Biochemist: The target is a bacterial DUF5678 domain-containing protein: MAVGDFMTKEEIYAEFESEWIVLKDPVVENYEVKGGILVSHGKDRDAVYAKMSEIPIPRSIATMYTGKIPKGTAVVI

The starting antibody Fv, numbered sequentially along each chain, is: VH: EVQLVESGGGLVQPGGSLRLSCAASGFTFSEYWMSWVRQAPGKGLEWVANINADGSNTYYLDSLKGRFTISRDNAKNSLYLQMNSLRAEDTAVYYCARYQKRRSKDPSPWGQGTLVTVSS VL: DIQMTQSPSSLSASVGDRVTITCRASQGISDDLAWYQQKPGKAPKLLLYAADKLASGVPSRFSGSGSGTDFTLTISSLQPEDFATYYCQQNYSYPWTFGQGTKVEIK

Structural biologist: All the structures and binding effects here come from computer prediction, not from experiments.

Biochemist: What happens with VH tryptophan 33 to lysine and VL tyrosine 92 to leucine?

Structural biologist: VH Trp33 rests against the target's Met1 and Asp5, while VL Tyr92 touches its Val3 and His41 and hydrogen-bonds to Val3, backbone to backbone. The candidate ranks about level with the start, which remains the incumbent. Lysine forms a salt bridge with Asp5, and leucine keeps Val3 but loses His41, so gains and losses may cancel.

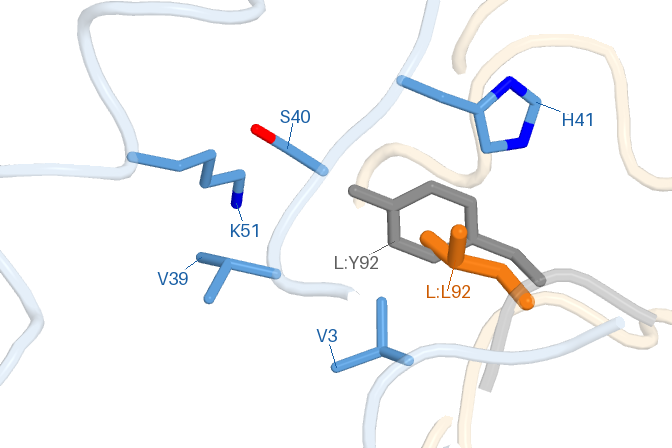
VL tyrosine 92 to leucine near target Val3 and His41, with the old side chain gray, the new one orange and the target blue. The close-ups each come from a single predicted structure, whose polar contacts are dashed; a bond that most other predictions lack is treated as absent in the text.

Biochemist: And VL glutamine 27 to methionine with VL serine 93 to glycine?

Structural biologist: VL Gln27 has no lasting contact, and VL Ser93 grazes target Ala2 and Val3. The ranking is essentially unchanged. Methionine brushes target Lys51 and glycine behaves like serine, suggesting both positions are peripheral.

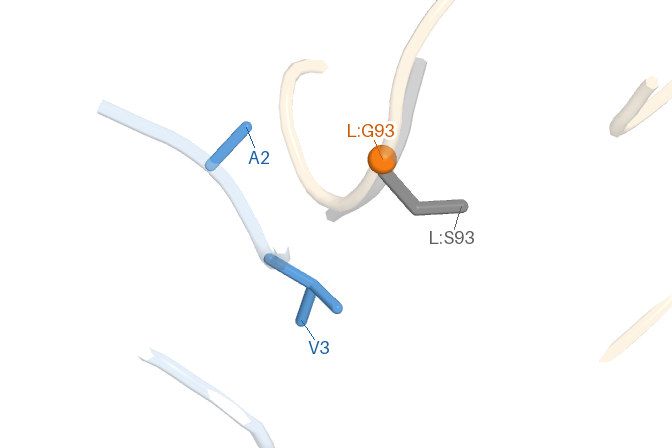
VL serine 93 to glycine beside target Ala2 and Val3.

Biochemist: How about VH tyrosine 99 to arginine with VL serine 30 to tyrosine?

Structural biologist: VH Tyr99, in CDR-H3, hydrogen-bonds to target Glu15, and VL Ser30 skims target His41 and Gly42. This candidate ranks higher and becomes the incumbent. Arginine makes a salt bridge with Glu15 and contacts target Met1. The new tyrosine lies against His41 and Gly42 and bonds to the target's Lys43 backbone. Charge pairing and extra packing could each help.

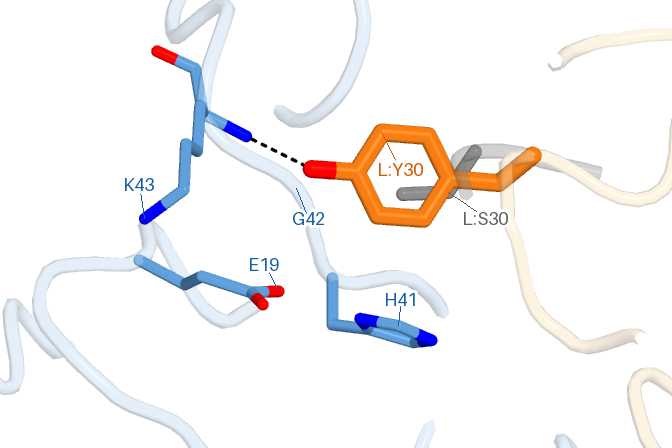
VL serine 30 to tyrosine with target His41, Gly42 and Lys43.

Biochemist: What of VH tyrosine 59 to asparagine and VH arginine 99 to isoleucine?

Structural biologist: VH Tyr59 leans on target Asp5 and bonds to the Phe6 backbone, while VH Arg99 pairs with target Glu15. The pair ranks worse. Asparagine bonds to Asp5, but isoleucine only brushes Met1. The missing salt bridge is a plausible cause, as is the lost ring at 59.

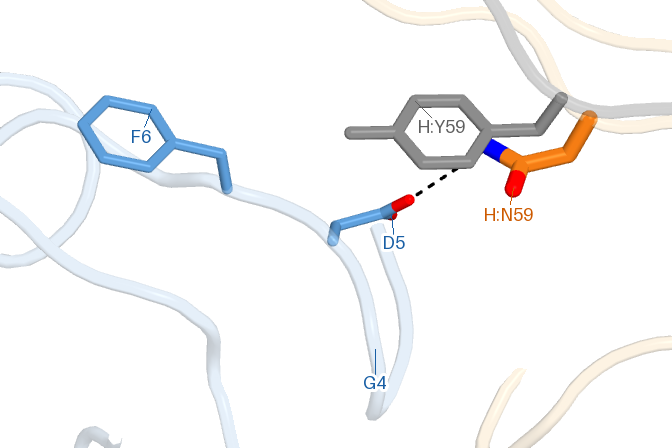
VH tyrosine 59 to asparagine near target Asp5 and Phe6.

Biochemist: Suppose we take VH arginine 99 to serine with VL tyrosine 94 to leucine?

Structural biologist: VH Arg99 holds target Glu15, and VL Tyr94 covers target Ala2 and Asp5, hydrogen-bonding to the latter. That ranks far lower. No reliable binding arrangement emerges, perhaps because both acidic residues lose a partner.

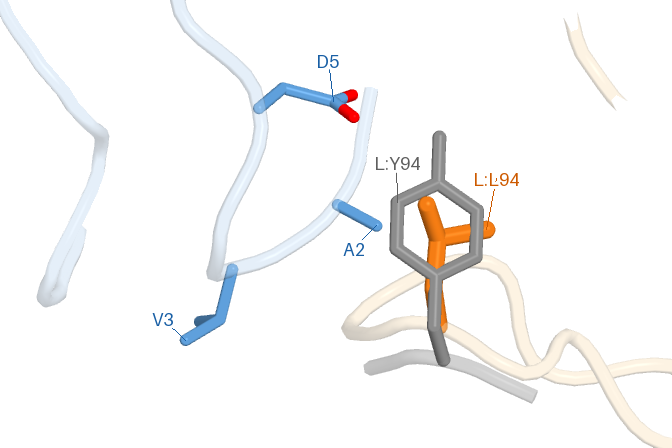
VL tyrosine 94 to leucine, overlaid near target Ala2, Val3 and Asp5.

Biochemist: And VH tryptophan 33 to asparagine with VH lysine 101 to tyrosine?

Structural biologist: VH Trp33 now spans target Met1, Asp5 and Glu11, bonding to Glu11, while VH Lys101 hardly reaches target Glu15. The candidate ranks much worse. Its placement is uncertain, so either the lost tryptophan surface or the added bulk at 101 could be responsible.

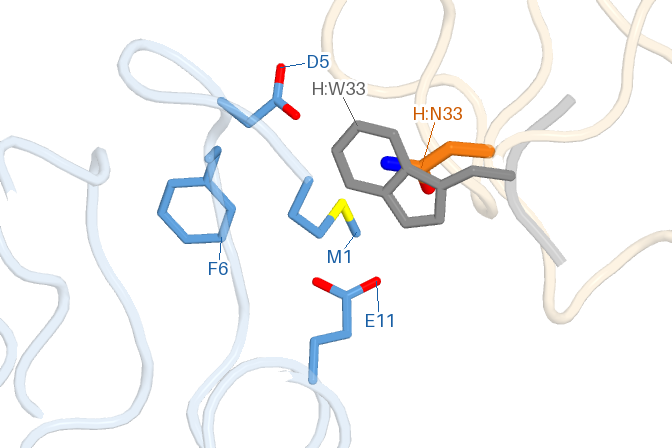
VH tryptophan 33 to asparagine with target Met1, Asp5 and Glu11.

Biochemist: How do VH arginine 99 to leucine and VL serine 30's replacement, tyrosine 30 to aspartate, fare?

Structural biologist: VH Arg99 contacts target Met1 and Glu15, and VL Tyr30 contacts target His41 through Lys43. Together they rank far lower, with no dependable pose. Removing a positive charge and adding a negative one probably suits this acidic surface poorly.

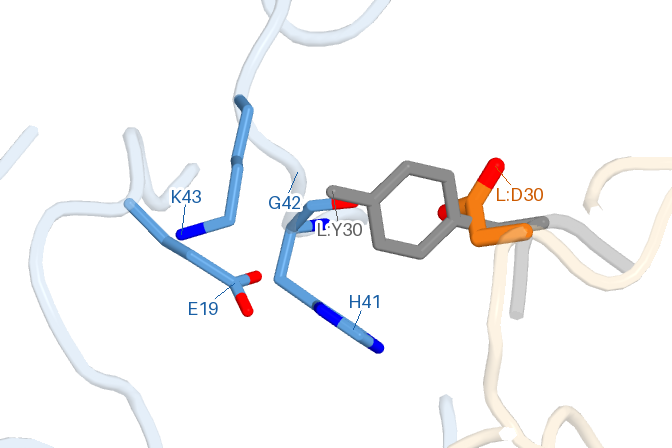
VL tyrosine 30 to aspartate near target His41, Gly42 and Lys43.

Biochemist: What about VH lysine 101 to glutamate with VL aspartate 32 to phenylalanine?

Structural biologist: VH Lys101 grazes target Glu15, and VL Asp32 hydrogen-bonds to target His41. The result ranks worse, and the antibody docks differently. Glutamate lands near the target's like-charged Asp5, and phenylalanine meets its Phe6, Thr8, Val27 and Lys34. Repulsion from Glu15 or loss of the histidine bond may disfavor the original arrangement.

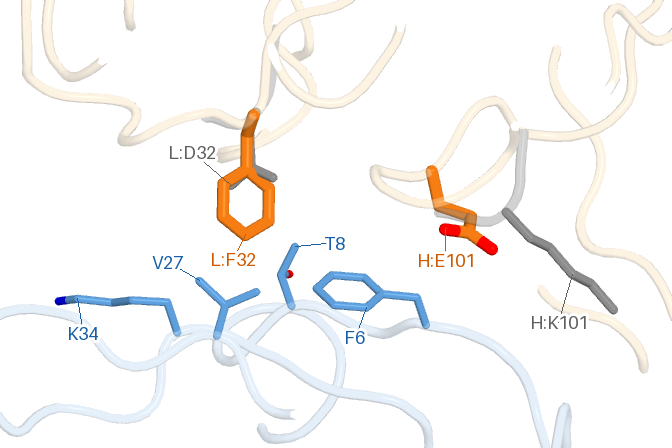
VL aspartate 32 to phenylalanine and VH lysine 101 to glutamate, overlaid with target Phe6, Thr8, Val27 and Lys34.

Biochemist: And VH lysine 101 to asparagine alone?

Structural biologist: Again, the lysine has only a glancing contact with target Glu15. This one ranks better and takes over as incumbent. Asparagine nestles against Glu15, hydrogen-bonding to it and to the target's Ala14 backbone. A short, well-placed amide apparently offers more than a flexible charge.

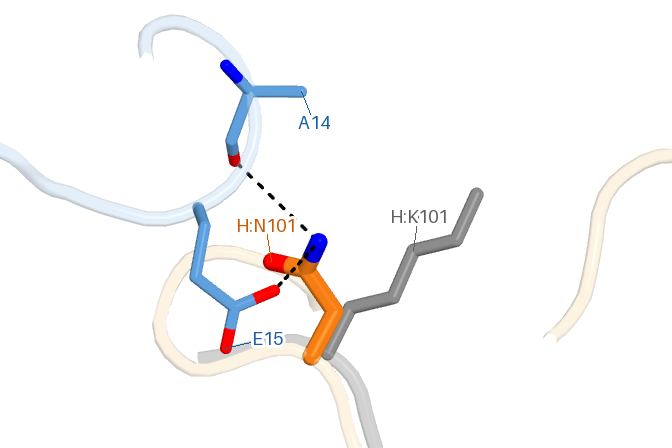
VH lysine 101 to asparagine beside target Ala14 and Glu15.

Biochemist: What comes of VH arginine 103 to lysine with VL tryptophan 96 to isoleucine?

Structural biologist: VH Arg103 bonds to the target's Tyr13 backbone and lies along Ala14 through Glu17, while VL Trp96 touches target Ala2. The candidate ranks higher, so both substitutions join the incumbent. Lysine keeps those contacts and adds a salt bridge to Glu17, isoleucine scarcely meets Ala2, and VH Arg102 gains target His41. The bridge may help, or the smaller residue may let the loops settle.

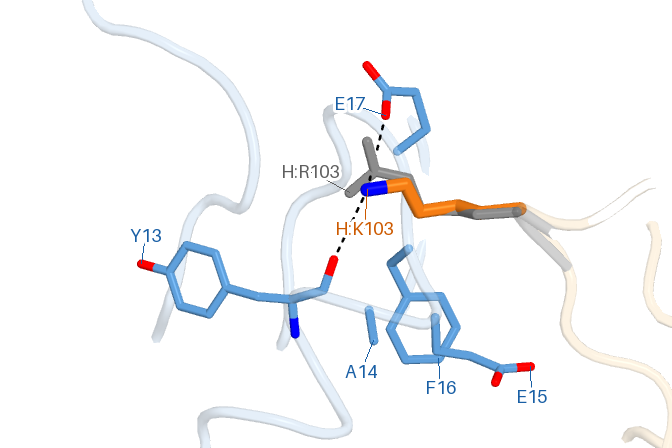
VH arginine 103 to lysine along target Tyr13 through Glu17.

Biochemist: How about VH arginine 102 to proline with VL tyrosine 92 to arginine?

Structural biologist: VH Arg102 pairs with target Glu19, bonds to Glu15 through its own backbone, and contacts Phe16 and His41. VL Tyr92 holds target Val3. This ranks far worse. The new arginine keeps the Val3 backbone bond and bonds to His41, but proline makes no stable contact. Neighboring CDR-H3 residues lose their salt bridges to Glu15 and Glu17, suggesting proline distorts the loop.

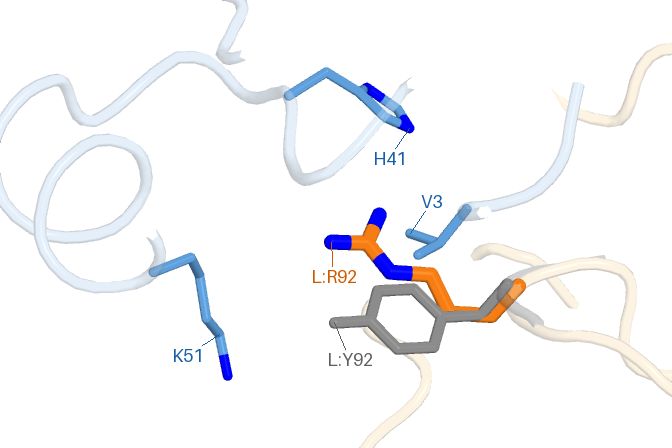
VL tyrosine 92 to arginine near target Val3 and His41.

Biochemist: And VL tyrosine 30 to asparagine?

Structural biologist: The tyrosine covers target His41 and Gly42 and bonds to the Lys43 backbone. The ranking holds about steady, and tyrosine stays. Asparagine bonds to the His41 backbone instead, so the ring seems dispensable.

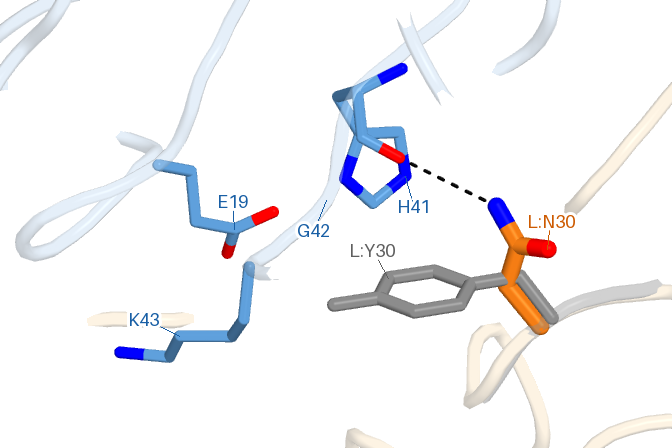
VL tyrosine 30 to asparagine with target His41, Gly42 and Lys43.

Biochemist: What does VH arginine 99 to leucine do by itself?

Structural biologist: The arginine touches target Met1 and pairs with Glu15. The candidate ranks far lower, without a credible pose. This isolates position 99, where a side chain able to reach and bond to Glu15 seems important.

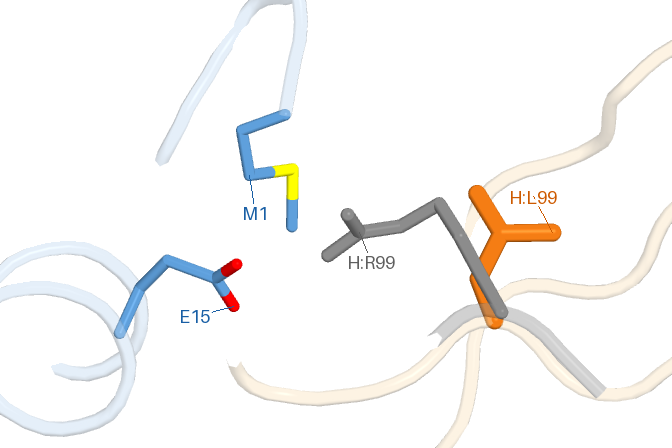
VH arginine 99 to leucine, overlaid near target Met1 and Glu15.

Biochemist: And VH arginine 99 to leucine with VL isoleucine 96 to tryptophan?

Structural biologist: VH Arg99 holds target Glu15, while VL Ile96 just brushes target Ala2. This also ranks much worse, with placement unresolved. Restoring tryptophan apparently cannot compensate for losing arginine.

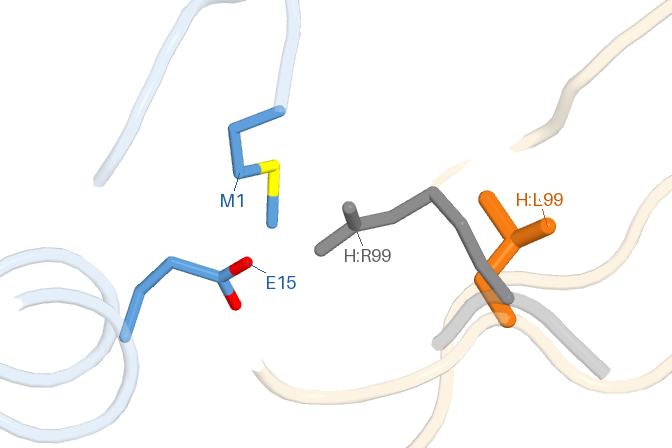
VH arginine 99 to leucine, overlaid with target Met1 and Glu15.

Biochemist: What about VL aspartate 32 to glycine with VL isoleucine 96 to phenylalanine?

Structural biologist: VL Asp32 bonds to target His41, and VL Ile96 skims target Ala2. The pair ranks lower. Phenylalanine presses against Ala2, but glycine loses the histidine, and VH Arg99 switches from target Glu15 to Asp5. Either loss could outweigh the added packing.

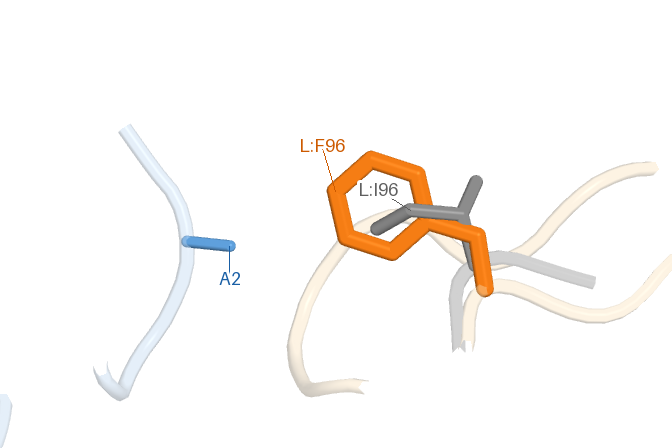
VL isoleucine 96 to phenylalanine beside target Ala2.

Biochemist: How does VH tryptophan 33 to arginine fare?

Structural biologist: The tryptophan lies across target Met1, Asp5 and Glu11, bonding to Glu11. Arginine ranks worse. It forms salt bridges with Asp5 and Glu11 and bonds to the Phe6 backbone, yet VH Arg99 abandons Met1 and Glu15 for Asp5. Extra charge pairs seemingly do not repay that rearrangement.

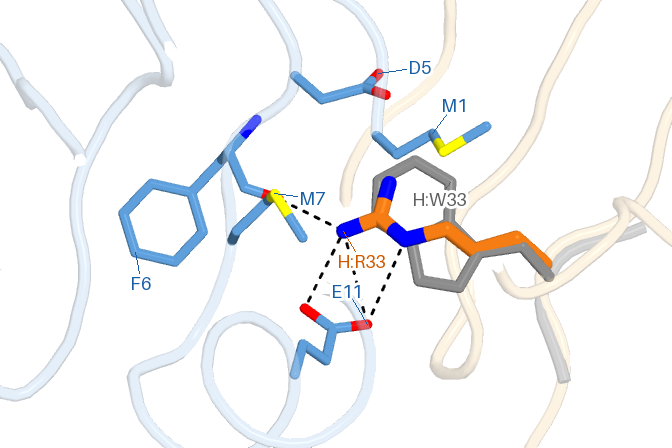
VH tryptophan 33 to arginine among target Met1, Asp5, Phe6 and Glu11.

Biochemist: And VH lysine 103 to tyrosine with VL aspartate 31 to tyrosine?

Structural biologist: VH Lys103 bonds to the target's Tyr13 backbone and pairs with Glu17, while VL Asp31 grazes target His41. The candidate ranks far worse. VL Tyr31 bonds to target Glu19, but VH Tyr103 only packs against Glu15 through Glu17. VH Arg99 and Asn101 also lose their bonds to Glu15, so CDR-H3's polar network probably unravels.

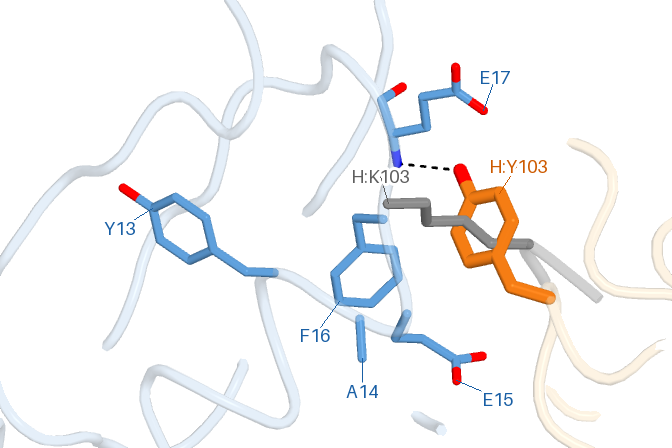
VH lysine 103 to tyrosine along target Tyr13 through Glu17.

Biochemist: Which design is best overall?

Structural biologist: The incumbent carrying VH Arg99, Asn101 and Lys103 with VL Tyr30 and Ile96. It ranks far better than the start, with a confidently predicted interface: VH: EVQLVESGGGLVQPGGSLRLSCAASGFTFSEYWMSWVRQAPGKGLEWVANINADGSNTYYLDSLKGRFTISRDNAKNSLYLQMNSLRAEDTAVYYCARRQNRKSKDPSPWGQGTLVTVSS VL: DIQMTQSPSSLSASVGDRVTITCRASQGIYDDLAWYQQKPGKAPKLLLYAADKLASGVPSRFSGSGSGTDFTLTISSLQPEDFATYYCQQNYSYPITFGQGTKVEIK

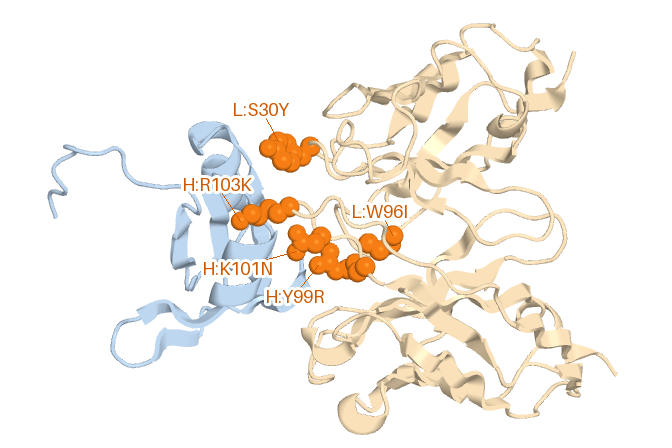
The final complex, with the target pale blue, the antibody pale orange and side chains differing from the start as orange spheres.

Biochemist: So what does this target want from a binder?

Structural biologist: The predictions favor a positively charged, hydrogen-bonding CDR-H3 against the target's acidic stretch: VH Arg99 and Asn101 at Glu15, VH Arg102 at Glu19, and VH Lys103 at Glu17. The evidence is clearest for 99 and 101, which are also changed singly.

Aromatic VH Trp33, VH Tyr59 and VL Tyr94 cover the target's N-terminal segment, and VL Asp32 holds its His41. VL position 92 bonds to target Val3 through the backbone, leaving some side-chain freedom, and VL position 30 accepts tyrosine or asparagine.

The predictions argue against aliphatic residues at VH 99 and arginine at VH 33. Paired substitutions also suggest avoiding proline at VH 102, tyrosine at VH 103, added negative charge, and changes that pull VH Arg99 away from target Glu15.